Our target is a bacterial DUF4250 domain-containing protein: MKIDAEKTDINILLSIVNMKLRDDFSDLDDFSAYYDIKKEALEERLKNHGYEYSVSNKQFIKKA

We start from this antibody Fv: VH: EVQLVQSGAEVKKPGESLKISCKGSGYTSTKYGIGWVRQMPGKGLEWMGYIYPHIGTTRYSEKFKVQVTISADKSISTAYLQWSSLKASDTAMYYCARRPFRKGRNYGFDVWGQGTLVTVSS VL: DIVMTQTPLSLSVTPGQPASISCRSSQSLQHSNGKNLLHWYLQKPGQSPQLLIYEASNRESGVPDRFSGSGSGTDFTLKISRVEAEDVGVYYCMQNLKGTFTFGQGTKVEIK

Computed backbone of the complex, before any changes:
């Protein structure tokens, strides 16, 4: 499955990324390498929509 | 045959620079990361850091992050470990090892290089 | 940091007898997907380490079935059902949860 970090609907992107981090990958670096996604671009897009990566939770979570 | 072939043994003096290499063959390099592991004489194994060569992402052990640089040239399937200024305490065997990052499986380090002995002394 | 503690640090075994090595971690090694990110390696004299067991209990291809791994969370065990001369060396557990890697101190196995 190919994931387009720039064009995928943000709610769908968040859901897929968090599901894969929970189920299939040890951390964000492994996820990004597997899907050939620039980690910084993914983080920036989700941050622009109010989500930040939590290292302790291995999830993108809502920023206050 | 999957292989990681490391550069040869090195004898250096304190303050000299050094770059050692780890060349992978027999596998699809874009599906694996390369880690570096130190073993001091008579001691156990210590993870130093890793790199994903196809995207250039690195991670370092806190102990080593200011002491070494990890890099790669994906066009020749080669990872590097580099010191700008060696110390006598850097005398050790250095291994590279690959790890898969494919989903559904975590093998840790599944294939190891033969090691590069680095001796740093007067 | 996750601390890995192996016991014993040295083990002398009569050929054909079983051996058991314990590895304990300072934190649970269970990933949110249910898998334990704990691996076992053997370093034979003069050789590079080789993978024996991955994800606590899975034998790597080519590893004899006399090697088995078990445990979960913070407590793990490597067992050799019948030790052979070729099994001598230092055994290491290693964790790679959360993108870091930590080895235990090693357990030296010798034939007596």
């Amino acid at each position: 499955m190919k994931i387009d970090a720039e064009k995928t609907d943000i709610n769908i992107l968040l859901s897929i990324v968090n599901m894969k981090l929970r189920d299939d990958f040890s951390d964000l670096d492994d996820f990004s390498a597997y899907y050939d996604i620039k980690k910084e671009a993914l983080e920036e897009r989700l941050k622009n929509h109010g989500y930040e990566y939590s290292v302790s939770n291995k999830q993108f979570i809502k920023k206050a | 045959e999957v292989q990681l072939v490391q550069s040869g043994a090195e004898v250096k003096k304190p303050g000299e620079s050094l770059k050692i290499s780890c060349k992978g063959s027999g596998y699809t390099s874009t599906k694996y990361g390369i880690g570096w592991v130190r073993q001091m004489p008579g001691k156990g194994l210590e993870w130093m850091g890793y790199i994903y060569p196809h995207i250039g992402t690195t991670r370092y052990s806190e102990k080593f992050k200011v002491q070494v640089t990890i890099s790669a040239d994906k066009s020749i399937s080669t990872a590097y470990l580099q010191w700008s200024s060696l110390k006598a305490s850097d005398t050790a065997m250095y291994y590279c090892a690959r790890r898969p990052f494919r989903k559904g499986r975590n093998y840790g380090f599944d294939v190891w290089g033969q090691g590069t002995l680095v001796t740093v002394s007067s | 940091d996750i601390v890995m503690t192996q016991t014993p640090l040295s083990l002398s075994v009569t050929p054909g007898q079983p051996a058991s090595i314990s590895c304990r971690s300072s934190q649970s090694l269970q990933h949110s997907n249910g898998k334990n990110l704990l691996h076992w390696y053997l370093q034979k004299p003069g050789q590079s380490p080789q993978l024996l067991i991955y994800e606590a209990s899975n034998r790597e291809s080519g590893v004899p079935d006399r090697f088995s791994g078990s445990g979960s969370g913070t407590d793990f065990t490597l067992k050799i059902s019948r030790v052979e001369a070729e099994d001598v060396g230092v055994y290491y557990c290693m964790q790679n949860l959360k993108g870091t890697f930590t080895f235990g101190q090693g357990t030296k196995v010798e034939i007596k």

The structures and binding effects here are computed rather than measured, and may be mistaken.

Numbering sequentially along each chain, we first change heavy-chain Phe101 to Trp and Lys103 to Leu. The phenylalanine rests on target Asp30, Ala33 and Tyr34, and the lysine on target Asp24, Phe25 and Tyr34, near the like-charged Lys20. Next to the starting design, our template, this mutant is predicted to bind worse, so we drop it. It has no reliable pose, and we cannot blame either replacement alone.

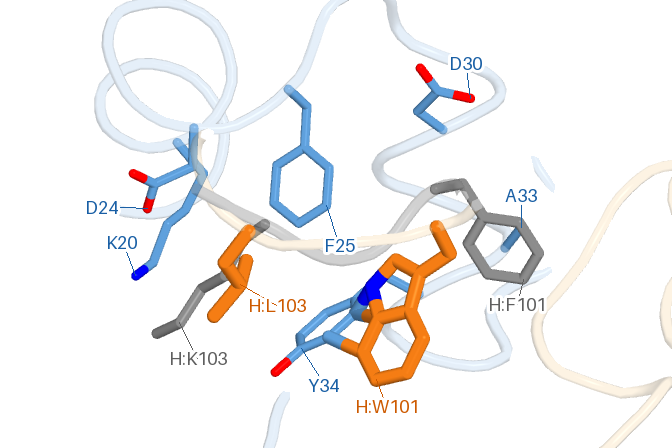
Heavy-chain Phe101 to Trp and Lys103 to Leu, with old side chains gray, new ones orange, and target residues, including Asp24 and Tyr34, blue. These views use one predicted model apiece and draw its polar contacts as dashes; the text counts only contacts that most of the models share.

Next we change heavy-chain Arg59 to Tyr and light-chain Ser32 to Gln. The arginine forms salt bridges with target Asp27 and Asp29, and the serine hydrogen-bonds to target Arg22's backbone. With both replacements in place, predicted binding roughly matches the template, which stays. The tyrosine hydrogen-bonds to target Asp29, and the glutamine to the backbone of target Asn57 and Lys58, perhaps offsetting the lost bonds.

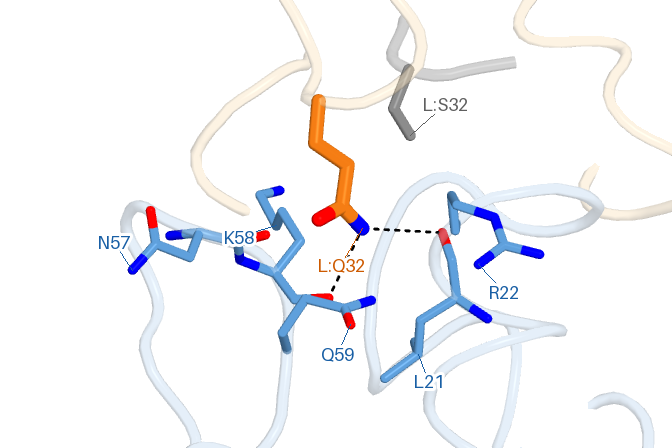
Light-chain Ser32 to Gln, beside target Arg22, Asn57, Lys58 and Gln59.

Now take heavy-chain His54 to Asn, in CDR-H2. The histidine touches target Ala33 and hydrogen-bonds to its backbone. The predicted verdict is an improved binder, and this becomes our template. Asparagine keeps the bond without the packing, suggesting that a compact polar group is enough here.

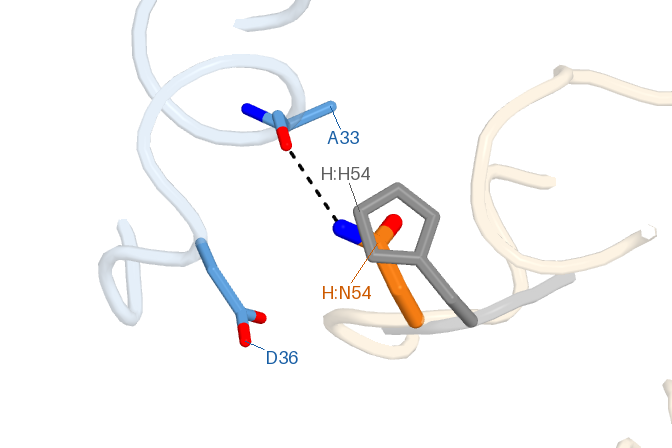
Heavy-chain His54 to Asn, with target Ala33 and Asp36.

Nearby, we change heavy-chain Tyr52 to Trp. The tyrosine lies against target Asp29, Asp30 and Ala33, hydrogen-bonding to Asp30. Next to the template, this mutant is predicted to bind far worse. Tryptophan keeps that bond, but heavy-chain Gly104 loses its backbone bond to target Asp24. The larger ring may push the partners out of register, and we leave it behind.

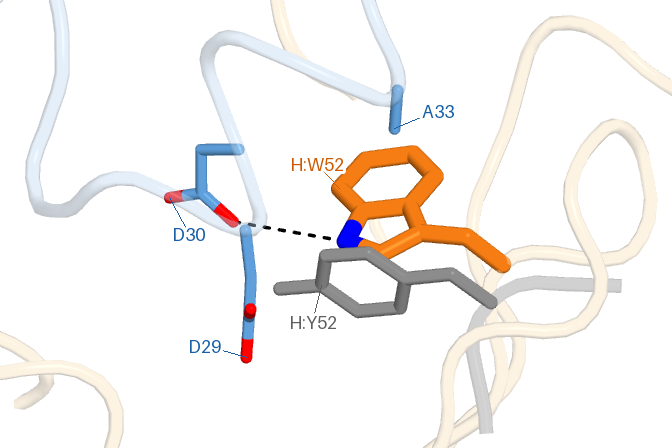
Heavy-chain Tyr52 to Trp, against target Asp29, Asp30 and Ala33.

In CDR-L3, we change light-chain Gly99 to Ala, where the glycine only grazes target Asp27. With alanine in place, modelled binding is about equal, so the template stands. The alanine makes no lasting contact, which suggests this position contributes little.

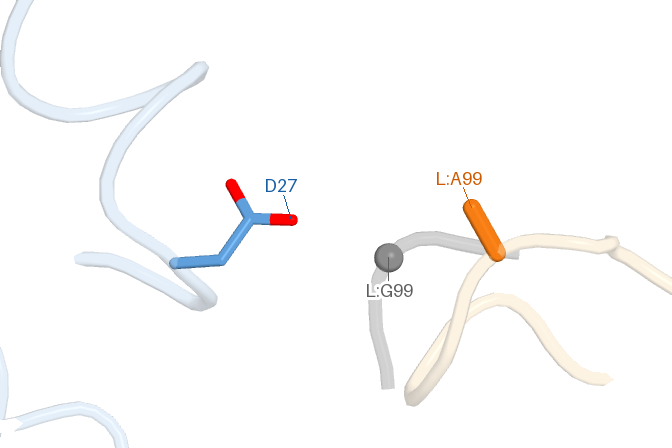
Light-chain Gly99 to Ala, near target Asp27.

Now consider heavy-chain Tyr52 to Leu, again replacing the ring over target Asp29, Asp30 and Ala33. The computed verdict is a better binder, and leucine joins the template. It still touches target Asp29 and Ala33, while heavy-chain Phe101 regains contact with target Asp30. Leucine gives up the hydrogen bond that tryptophan kept, so fit probably matters more here than that bond.

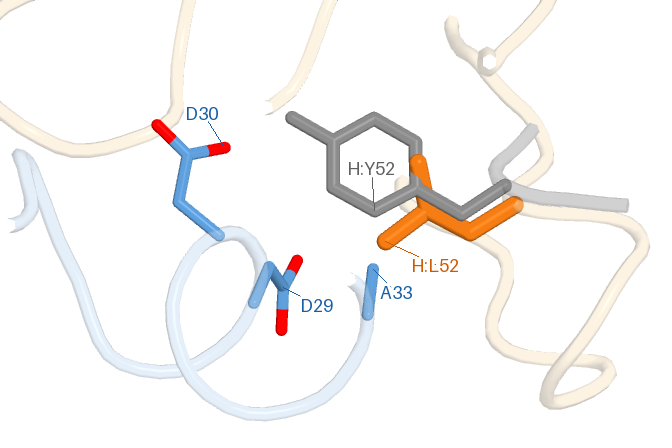
Heavy-chain Tyr52 to Leu, against target Asp29, Asp30 and Ala33.

In CDR-H3, we change heavy-chain Gly104 to Lys. The glycine hydrogen-bonds to target Asp24, backbone to backbone. Compared with the template, predicted binding is much weaker, so glycine stays. The bond survives and lysine leans on that aspartate, but heavy-chain Asn106 loses its bond to target Ser26. Perhaps the loop needs a shape that glycine adopts more easily.

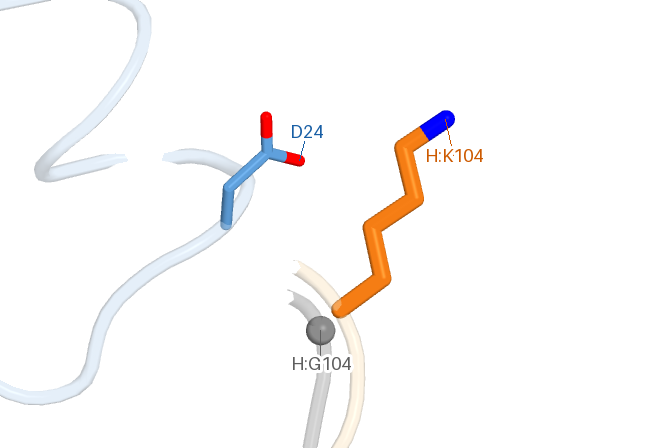
Heavy-chain Gly104 to Lys, beside target Asp24.

In the same loop, we change heavy-chain Arg99 to Asn and Arg102 to Lys. The first arginine forms a salt bridge with target Asp30, while the second merely brushes target Asp24, Phe25 and Tyr34. With this pair in place, the binder is expected to fall far short of the template, and we discard it. No dependable pose emerges. Losing the salt bridge is a plausible cause, though this mutant cannot isolate it.

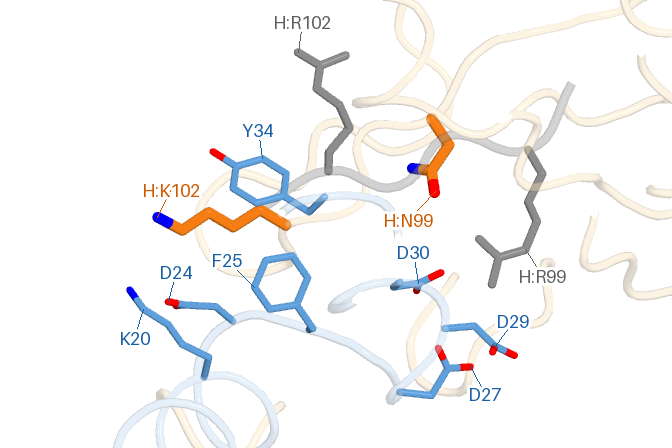
Heavy-chain Arg99 to Asn and Arg102 to Lys, with target residues including Asp24, Asp30 and Tyr34.

Then comes heavy-chain Asn106 to His, where the asparagine hydrogen-bonds to target Ser26. The predicted verdict is a badly impaired binder, so we keep asparagine. Histidine touches target Phe25 and Ser26 without making the bond, and packing is apparently a poor substitute.

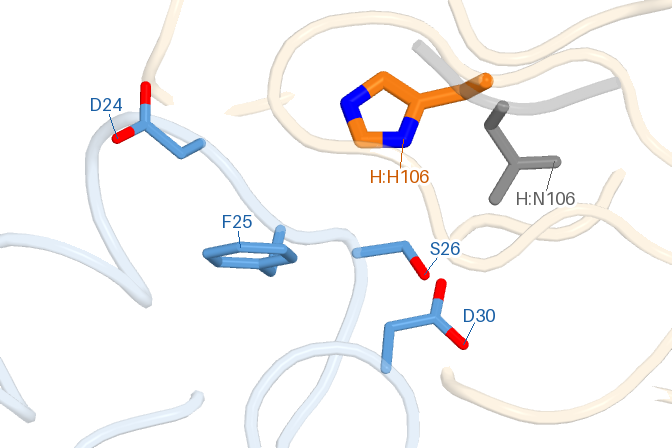
Heavy-chain Asn106 to His, near target Phe25 and Ser26.

Back in CDR-H2, we change heavy-chain Tyr50 to Arg. The tyrosine sits against target Asp29 and hydrogen-bonds to it. Next to the template, this mutant is modelled to bind far worse, and we set it aside. Arginine does form salt bridges with target Asp27 and Asp29, but hydrogen bonds to target Ser26 and Asp36 vanish elsewhere. The new charge pairing may pull the interface out of alignment.

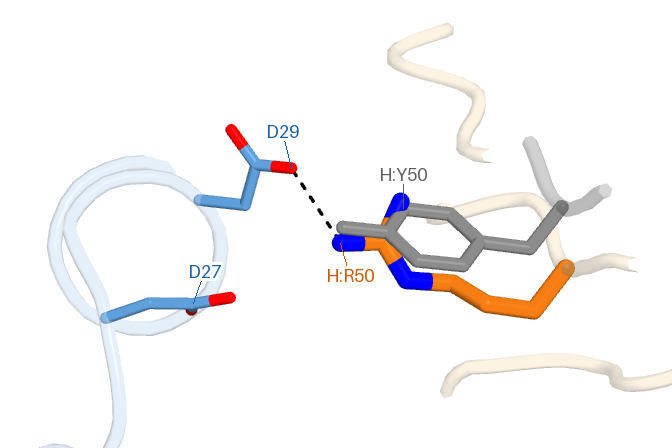
Heavy-chain Tyr50 to Arg, with target Asp27 and Asp29.

What about heavy-chain Tyr50 to Ser together with Ile55 to Ala? The tyrosine holds target Asp29, and the isoleucine covers target Ser32, Ala33 and Asp36. With both in place, the binder is predicted to underperform by a wide margin, so the template stands. The pose is uncertain. Shorter side chains may leave gaps, but we cannot separate their effects.

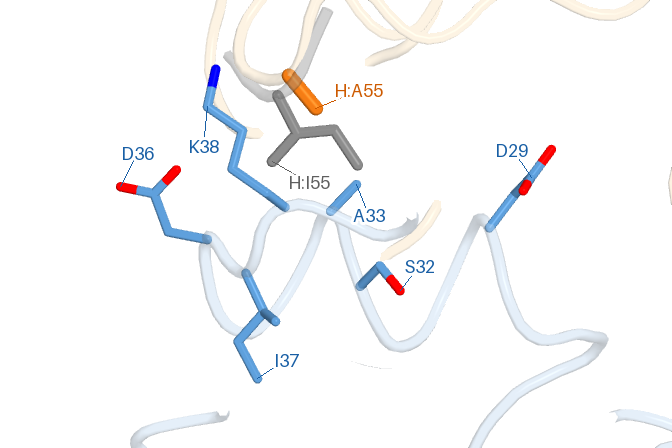
Heavy-chain Ile55 to Ala, laid onto the template's pose near target Ser32, Ala33 and Asp36.

Now we change heavy-chain Phe101 to Lys, removing the ring that meets target Asp30, Ala33 and Tyr34. The computed verdict is a greatly weakened binder, and phenylalanine stays. We have no trustworthy pose to inspect, but a flexible, charged chain probably cannot supply the ring's nonpolar packing, even with an aspartate nearby.

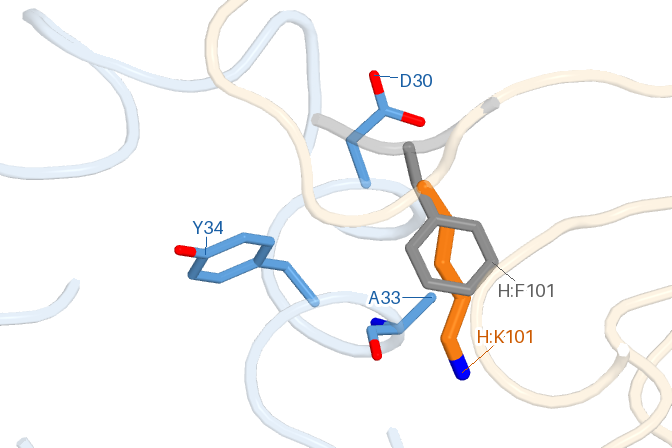
Heavy-chain Phe101 to Lys, laid onto the template's pose beside target Asp30, Ala33 and Tyr34.

In CDR-L1, we change light-chain Leu37 to Arg. The leucine hardly reaches target Ser26. Against the template, predicted binding is far poorer, so we retain leucine. Arginine hydrogen-bonds to that serine, while light-chain His31 loses its hold on it. The new bond may come at the cost of better contacts.

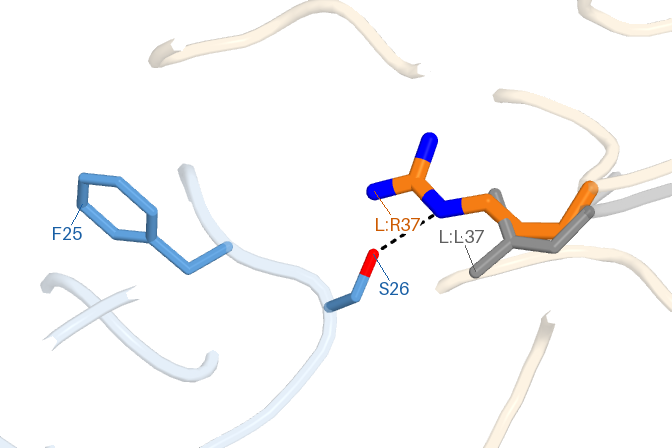
Light-chain Leu37 to Arg, near target Phe25 and Ser26.

In CDR-L3, we change light-chain Leu97 to Tyr and Lys98 to Leu. The leucine's backbone hydrogen-bonds to target Lys58, which the binder's lysine just skims. With these in place, the mutant is predicted to outbind the template, and takes its place. Tyrosine keeps the bond and lies against target Lys58, while the new leucine meets target Val55. Added packing and less charge repulsion could both help, but neither replacement earns the credit alone.

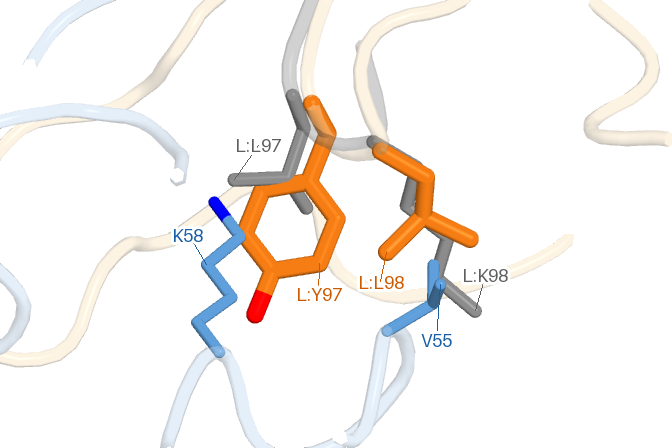
Light-chain Leu97 to Tyr and Lys98 to Leu, with target Val55 and Lys58.

We turn to heavy-chain Arg99 to Pro, at the salt bridge to target Asp30. The predicted verdict is a severely impaired binder, so arginine remains. Proline makes no stable contact, and heavy-chain Phe101 comes away from target Ala33 and Tyr34. The lost charge probably matters, as it may with asparagine here, and proline could also distort the loop.

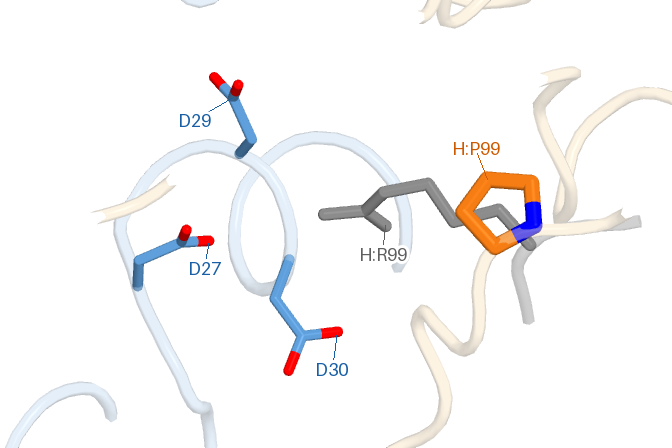
Heavy-chain Arg99 to Pro, near target Asp27, Asp29 and Asp30.

Our best design therefore carries heavy-chain Tyr52 to Leu and His54 to Asn, with light-chain Leu97 to Tyr and Lys98 to Leu. It has a confidently modelled interface and is predicted to bind far better than the start.

Here is its sequence: VH: EVQLVQSGAEVKKPGESLKISCKGSGYTSTKYGIGWVRQMPGKGLEWMGYILPNIGTTRYSEKFKVQVTISADKSISTAYLQWSSLKASDTAMYYCARRPFRKGRNYGFDVWGQGTLVTVSS VL: DIVMTQTPLSLSVTPGQPASISCRSSQSLQHSNGKNLLHWYLQKPGQSPQLLIYEASNRESGVPDRFSGSGSGTDFTLKISRVEAEDVGVYYCMQNYLGTFTFGQGTKVEIK

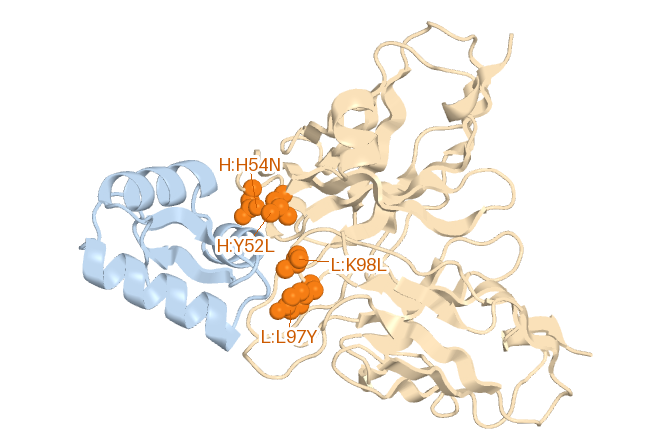
The whole final complex, with the target pale blue, the binder pale orange, and side chains that differ from the start as orange spheres.

So what does this target want? In the heavy-chain CDR-H3, the predictions favor positive Arg99 facing target Asp30, aromatic Phe101 on target Ala33 and Tyr34, a bare Gly104, and the amide of Asn106 at target Ser26. In the heavy-chain CDR-H2, they favor Tyr50 bonding to target Asp29, modest nonpolar side chains at 52 and 55, and a small polar one at 54. They also favor light-chain Tyr97 and Leu98 together, covering target Lys58 and Val55.

They argue against extra bulk at heavy-chain 52, and against adding positive charge at heavy-chain 50, 101 or 104, or light-chain 37. Acidic as this surface is, the predictions favor close fit and a preserved CDR-H3 over new salt bridges.